The starting design was a helical minibinder of 65 residues, modelled with its first and third helices lying against the target, a DUF3775 domain-containing protein from Hyphomicrobiales.

Target sequence: MTIRDESPVELNISVSTVHEIILHARAYDVKVAPGVGAEGSNPIDDDEMRILESRRDDYTGPELRAVINGLNDSEAVDLIALAWIGRGDFDRASFEEARALAVDRHGDKNADYLMGMPLLGDYLEEGLAELGHPVSEEGE

Starting binder sequence: QRRRRRRRRRLIERLLRRYPEYRDIGEEVLEEIFGGNLDLFDSKKLERFAKRFFERMRKRAEENQ

A model of the two together, with the target as the first chain:
């Protein structure tokens, strides 16, 4: 009997780091911070509105950006490849092709690229599962 | 056909379930992008759906104060 396909693929980025990114990605863009966006003052100029919106971004957007920007090159490459696998562009069998393309495509704007994916967190979760790192933990 | 389309359809269903108060928005955007025929041959339409869905969710949330 042959087994082995269920072995987790080793990643250069830790699974716990990817899970942290998934949580931030799901909070980004769809969550309205309590008491920030709803209580803005009316007579504020455009410059003052930008300051208030910057505060809103400070708790979800800047944190996601900071985690992505803190990754080294091999971590960023694997994060991008995971997202592509979850999106269905690649699969377990073509992971090394995805990794190689991500080496070629990654750069100074990884956070902008990844944060532009409207389903980033879901893609990352699906990519992990495809590579043998499913999210669900039993008995907890 | 096949597995990828099923996964993408399931993802749309999960999004609508995750945000039930915005289901009317989700159905409106589905009609605009798919025209009542849910073609999920690639991820482009799925991502367009998600982008519009989230943008309209945000706008309604801002209007409701």
């Amino acid at each position: 009997m042959t087994i082995r396909d269920e072995s987790p693929v080793e990643l250069n980025i830790s699974v716990s780091t990817v899970h942290e990114i998934i949580l931030h990605a799901r909070a980004y863009d769809v969550k309205v911070a309590p008491g920030v966006g709803a209580e803005g003052s009316n007579p504020i100029d455009d410059d003052e509105m930008r300051i208030l919106e910057s505060r809103r971004d400070d708790y979800t957007g800047p944190e996601l950006r900071a985690v992505i920007n803190g990754l080294n090159d091999s971590e960023a490459v694997d994060l991008i490849a995971l997202a592509w696998i979850g999106r269905g562009d690649f699969d377990r069998a073509s992971f090394e092709e995805a990794r190689a393309l991500a080496v070629d495509r990654h750069g100074d704007k990884n956070a902008d690229y990844l944060m532009g994916m409207p389903l980033l967190g879901d893609y990352l979760e699906e990519g992990l599962a495809e590579l043998g790192h499913p999210v669900s933990e039993e008995g907890e | 056909q096949r597995r990828r389309r099923r996964r993408r359809r399931r993802l749309i269903e999960r999004l609508l379930r995750r945000y039930p108060e915005y289901r009317d928005i989700g159905e409106e955007v589905l009609e605009e992008i798919f025209g009542g025929n849910l073609d999920l041959f690639d991820s482009k339409k799925l991502e367009r759906f998600a982008k519009r869905f989230f943008e309209r969710m945000r706008k309604r949330a801002e209007e409701n104060q």

On the binder's first helix, Arg7 and Arg14 formed salt bridges with target Glu126, while Arg18 paired with target Asp122 despite the like charge of target Arg26 nearby. Binder Leu11, Leu15, Leu46 and Ala50 gathered around Leu119, in a target loop. Binder Ser43 and Glu47 met target Arg87, and binder Tyr19 and Phe54 rested on target Val30.

Every effect described here comes from a model's rating of a predicted interface, so structures and outcomes alike were computed rather than measured. Each swap was made in the template, the best binder found up to that point.

The first design had methionine in place of Glu47, a third-helix residue that bridged to target Arg87, hydrogen-bonded to Tyr123 and lay against Pro118. The swap was predicted to weaken binding, and the model could not place the variant reliably. Methionine has a similar reach but no carboxylate, so the loss of both polar interactions was the likely cost.

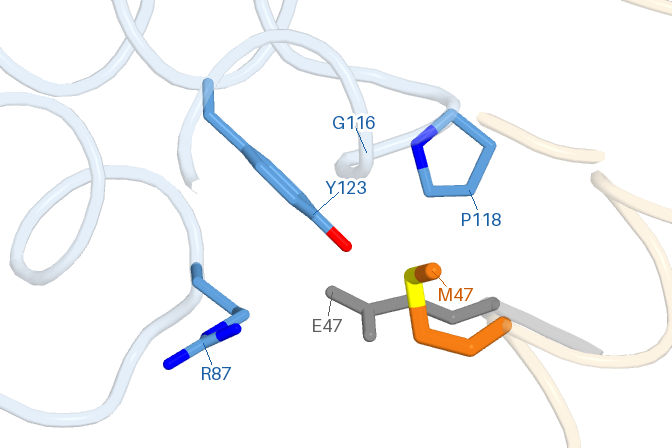
Methionine in place of Glu47, overlaid on the template's pose near target Arg87, Pro118 and Tyr123, with the old side chain gray, the new one orange and target residues blue. Each close-up shows one of several predicted models, with close polar atoms joined by dashes; only those that persist from model to model count as bonds in the text.

Next came lysine in place of Arg14, the first-helix partner of target Glu126. This design scored above the start and became the template. Lys14 formed salt bridges with both Glu125 and Glu126 of the target, suggesting that its flexible chain positioned the charge well between the neighboring acids. Elsewhere, binder Arg3 gained a salt bridge with target Glu130, and binder Arg4 settled against target Gly88.

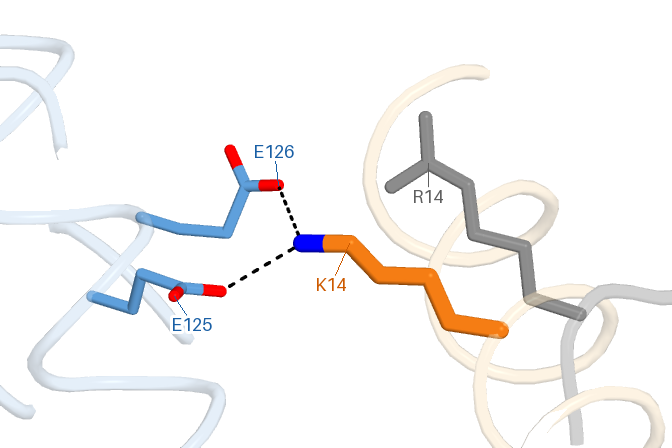
Lysine in place of Arg14, with target Glu125 and Glu126.

Glycine in place of Ala50 removed a third-helix methyl group that sat on target Pro118 and Leu119. The calculation favored the swap, and it was carried forward. Gly50 only grazed those residues, but binder Ser43 gained a hydrogen bond to target Asp89, and binder Glu47 now pressed against target Arg87. The new Arg3 and Arg4 contacts disappeared, as did one between binder Arg7 and target Gly86. Glycine usually costs helix stability, but here it may have let the helix seat more comfortably against the target loop.

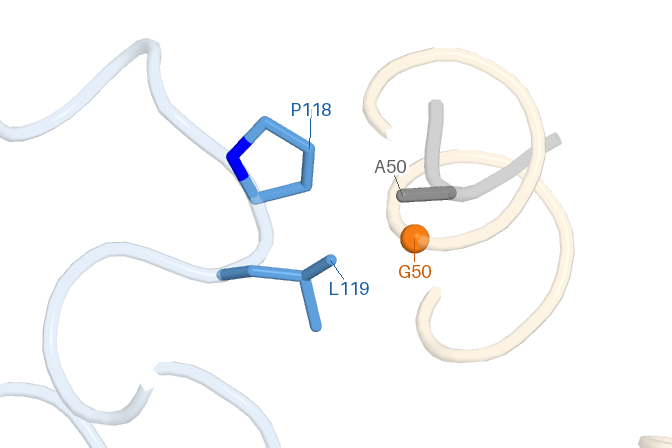
Glycine in place of Ala50, beside target Pro118 and Leu119.

At the binder's C-terminus, tyrosine was tried in place of Gln65, which just brushed target Pro34. The design scored below the template. Tyr65 found no lasting partner on the target, and so marginal a change in contacts did not explain the decline.

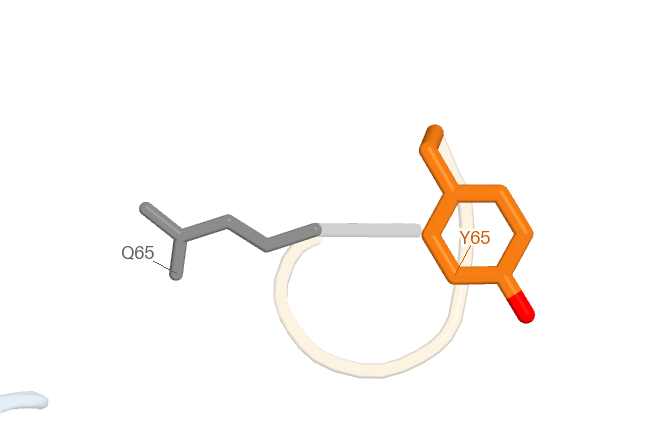
Tyrosine in place of Gln65, with no target residue near enough to be drawn.

Tyrosine was also tried in place of Leu11, on the first helix, which in this template lay against target Asp122 and Tyr123. By the model, this design was far less likely to bind, and no dependable arrangement of the two chains emerged. The long, rigid ring probably could not fit a space that suited leucine.

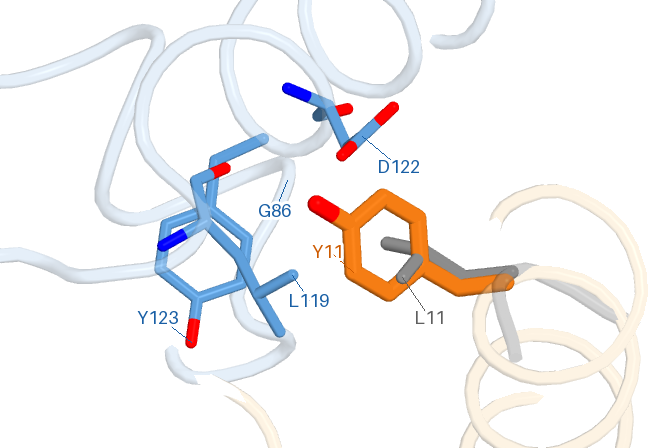
Tyrosine in place of Leu11, overlaid on the template's pose near target Leu119, Asp122 and Tyr123.

The following design carried lysine in place of Arg7, which hydrogen-bonded to the backbone of target Ile85 and formed a salt bridge with Glu126. The swap was predicted to be harmless but brought no clear gain, so arginine stayed. Lys7 kept the backbone bond and still touched target Glu126, while its salt bridge moved to Glu130. Binder Arg3 picked up target Asp91 and Glu130, binder Arg8 paired with target Asp89, and binder Arg4 let go of Asp91. This acidic area seemed to accept several arrangements of positive charge about equally.

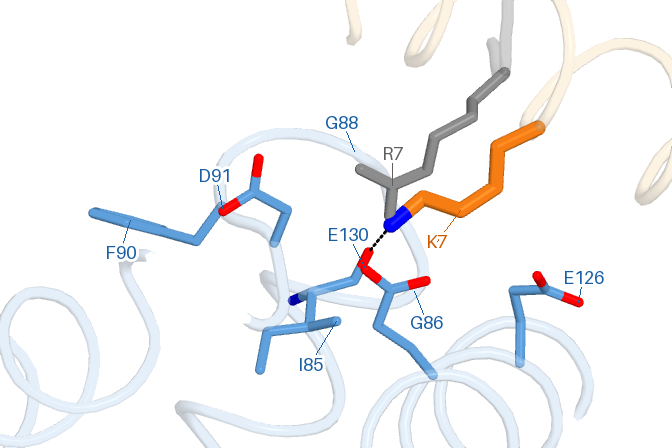
Lysine in place of Arg7, with target Ile85, Asp91, Glu126 and Glu130.

Asparagine in place of Gly50 put a side chain where the binder had only skimmed target Pro118 and Leu119. The calculation strongly disfavored it and left the binder's placement uncertain. With glycine ahead of alanine and asparagine far behind, the simplest reading was a shortage of room, perhaps made worse by a polar amide facing nonpolar residues.

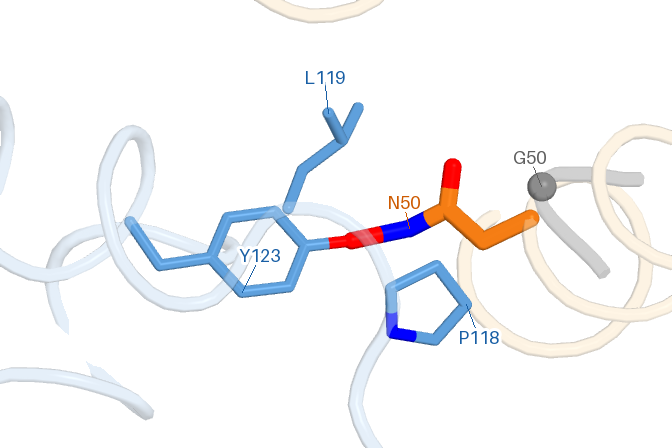
Asparagine in place of Gly50, with target Pro118, Leu119 and Tyr123.

Back on the first helix, phenylalanine went in place of Leu15, a contact of target Leu119. The predicted loss of binding was large, and the model settled on no convincing complex. Both side chains are hydrophobic, so shape was the probable cause: a broad, flat ring may have crowded the cluster around target Leu119.

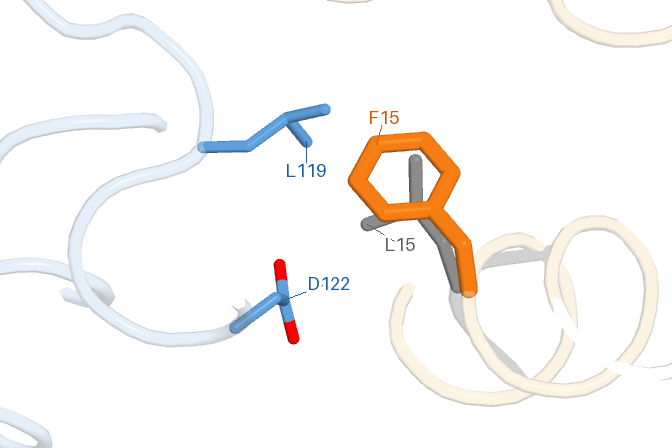
Phenylalanine in place of Leu15, overlaid on the template's pose near target Leu119 and Asp122.

Valine in place of Lys51 shortened a third-helix side chain that leaned on target Pro118. The design scored about level with the template and was not adopted. Val51 still touched the proline, although binder Glu47 lost its packing against target Tyr123. Nonpolar carbons were apparently enough to maintain the proline contact, without a charge.

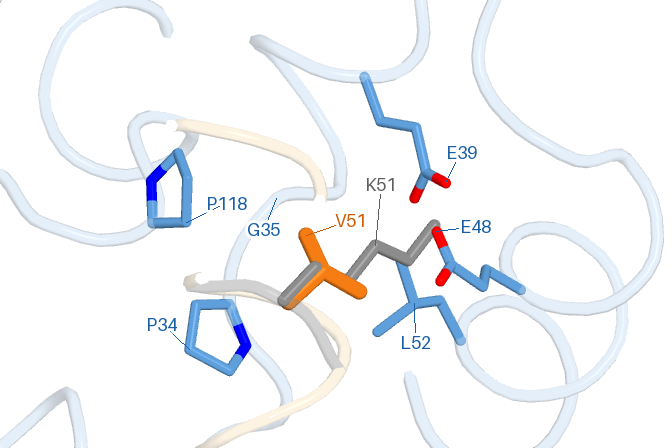
Valine in place of Lys51, with target Pro118 and surrounding residues including Pro34, Glu48 and Leu52.

Arginine was then tried in place of the same Lys51, again starting from its contact with target Pro118. This swap was predicted to strengthen binding and entered the template. Arg51 rested on the proline just as lysine and valine had, with no new partner, so the contacts left the gain unexplained.

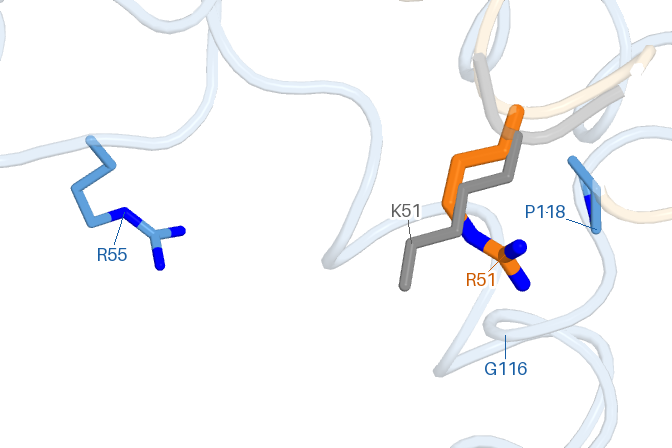
Arginine in place of Lys51, with target Arg55, Gly116 and Pro118.

Methionine in place of Glu47 was revisited in this template, where the glutamate lay against target Arg87, Pro118 and Tyr123, with its salt bridge and hydrogen bond intact. The design scored far below the template. The binder adopted a different pose, bringing Met47 onto target His19, Ile22, Glu125 and Val135. The move suggested that the glutamate's polar bonds helped hold the whole binder in position.

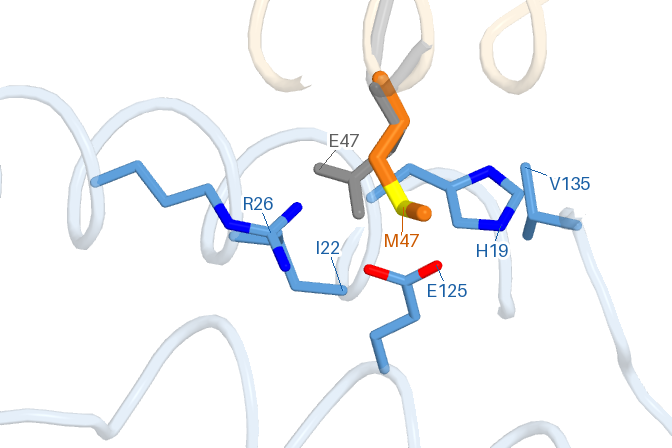
Methionine in place of Glu47, in the variant's pose with target His19, Ile22, Glu125 and Val135.

Leucine in place of Glu47 offered a branched hydrocarbon where the carboxylate had engaged target Arg87 and Tyr123. It was predicted to be very harmful. Again the pose changed, with Leu47 landing on target His19, Ile22 and Val135. Neither a flexible nor a branched nonpolar side chain could stand in for glutamate, which pointed to the missing charge and hydrogen bond as the shared problem.

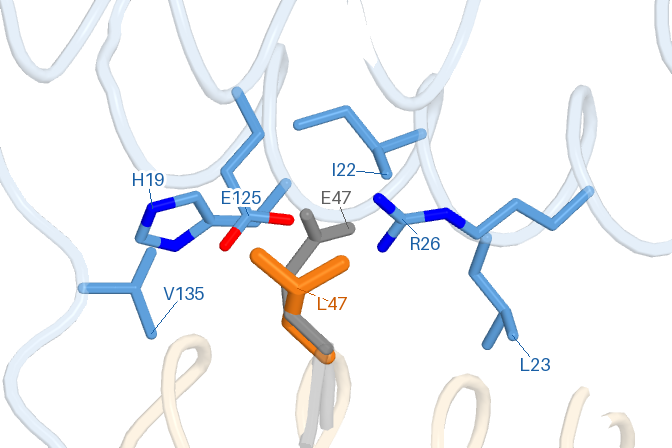
Leucine in place of Glu47, in the variant's pose with target His19, Ile22 and Val135.

One design combined three swaps: valine in place of Arg9, leucine in place of Met57 and arginine in place of Ala61. On the third helix, Met57 touched target Val30, whereas neither Ala61 nor first-helix Arg9 had a persistent target contact. The calculation favored the combination, and all three were carried forward. Val9 stayed clear of the target, Leu57 kept the Val30 contact, and Arg61 both lay against Val30 and hydrogen-bonded to its backbone. Binder Phe54 lost touch with target Pro118. A fuller enclosure of Val30 was a plausible reason for the gain, but no swap was tested alone, so none could be credited individually.

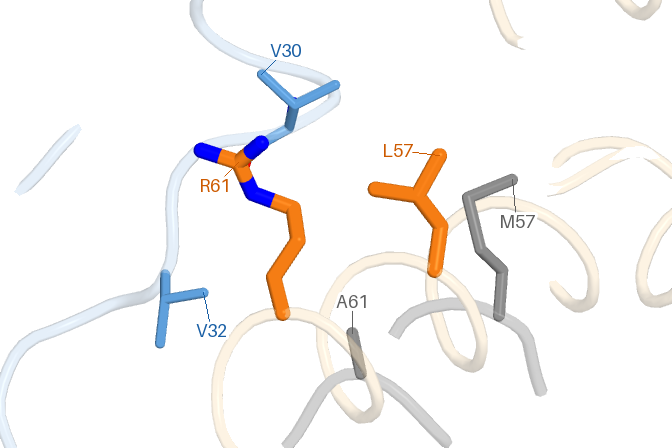
Leucine in place of Met57 and arginine in place of Ala61, with target Val30 and Val32.

Phenylalanine in place of Leu15 was tested in the updated template, where the leucine still sat on target Leu119. Once more the design was much less likely to bind, by the model, and its position could not be established. The same result in two backgrounds supported the idea that the ring was too bulky here.

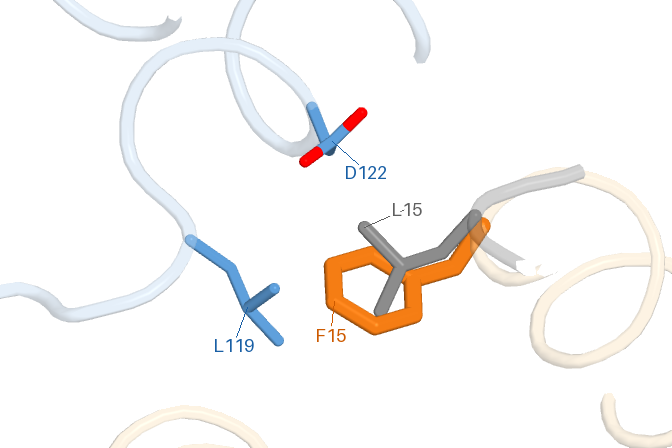
Phenylalanine in place of Leu15, overlaid on the updated template's pose near target Leu119 and Asp122.

Valine in place of Phe54 reduced a third-helix side chain that spanned target Asp29, Val30 and Leu119. The swap was predicted to weaken binding. Val54 touched Asp29 and Pro118 but reached neither Val30 nor Leu119. Binder Leu46, Phe49 and Arg58 gained contacts, while binder Arg8 lost its hold on target Arg87 and Gly88, and binder Lys14 lost its salt bridge with target Glu126. Valine was probably too short to link the two hydrophobic spots, and the rearrangement did not compensate.

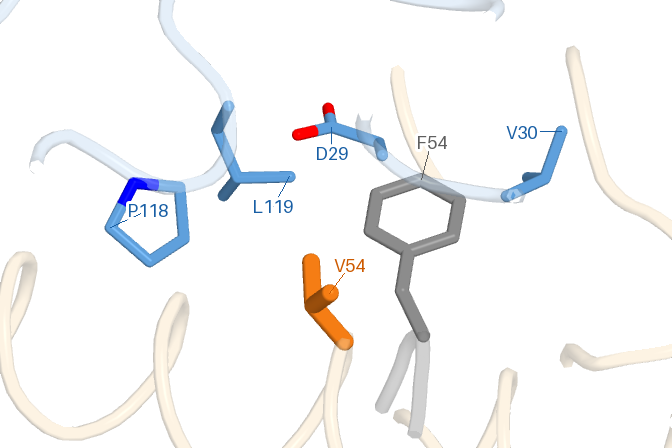
Valine in place of Phe54, with target Asp29, Val30, Pro118 and Leu119.

Histidine went in place of Ser43, a third-helix residue that touched target Arg87 and hydrogen-bonded to Asp89. The calculation disfavored this design. His43 preserved both interactions and added packing against Asp89, so the contacts gave no clear reason, although the larger ring may have fitted less easily.

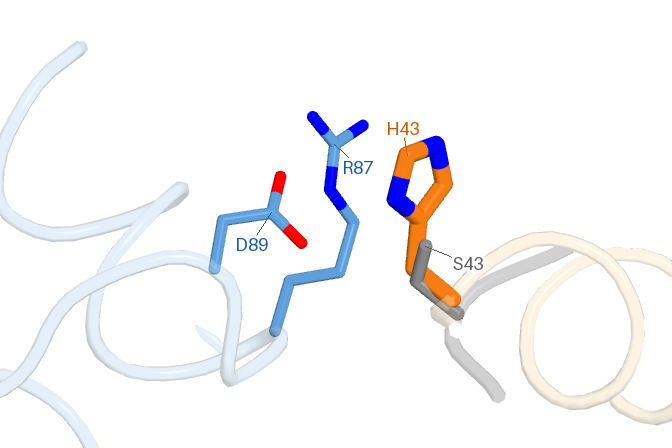
Histidine in place of Ser43, with target Arg87 and Asp89.

Glutamate in place of Arg10 reversed the charge of a first-helix residue that had only glancing contact with target Glu126. The design scored far below the template, with no trustworthy pose. Electrostatics offered a likely explanation: this helix faced target Asp122, Glu125, Glu126 and Glu130, which could attract an arginine and repel a glutamate even without close contact.

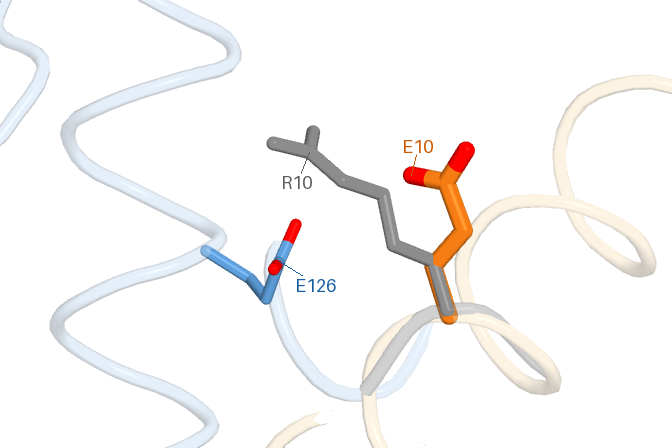
Glutamate in place of Arg10, overlaid on the template's pose near target Glu126.

The best design overall was the template produced by the triple swap, carrying Val9, Lys14, Gly50, Arg51, Leu57 and Arg61. It scored far above the start, and its interface was predicted with confidence.

Final binder sequence: QRRRRRRRVRLIEKLLRRYPEYRDIGEEVLEEIFGGNLDLFDSKKLERFGRRFFERLRKRREENQ

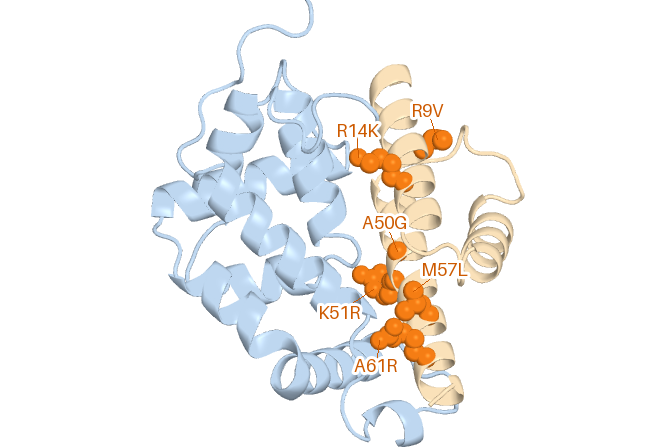
The whole final complex, with the target pale blue, the binder pale orange and the side chains that differ from the start shown as orange spheres.

Taken together, the predictions favored a binder with a positively charged first helix facing the target's acids. In the final model, binder Arg4 paired with target Asp91, Arg7 with Glu130, Lys14 with Glu125 and Glu126, and Arg18 with Asp122, while binder Arg8 held the backbone of target Arg87 and Gly88. Lysine was preferred at binder position 14, either lysine or arginine served at 7, and an acid at 10 was best avoided.

Around target Pro118, Leu119 and Tyr123, the calculation favored a close fit: leucines at binder positions 11 and 15 rather than the aromatic rings tried, and glycine at 50 rather than alanine or, especially, asparagine. Binder position 47 called for glutamate to engage target Arg87 and Tyr123, and nonpolar replacements there were consistently disfavored. Serine was preferred to histidine at 43, and arginine led at 51. Bulk was favored at binder position 54, where phenylalanine linked target Leu119 to Val30, with binder Tyr19, Leu57, Arg58 and Arg61 completing the modelled cover of that valine.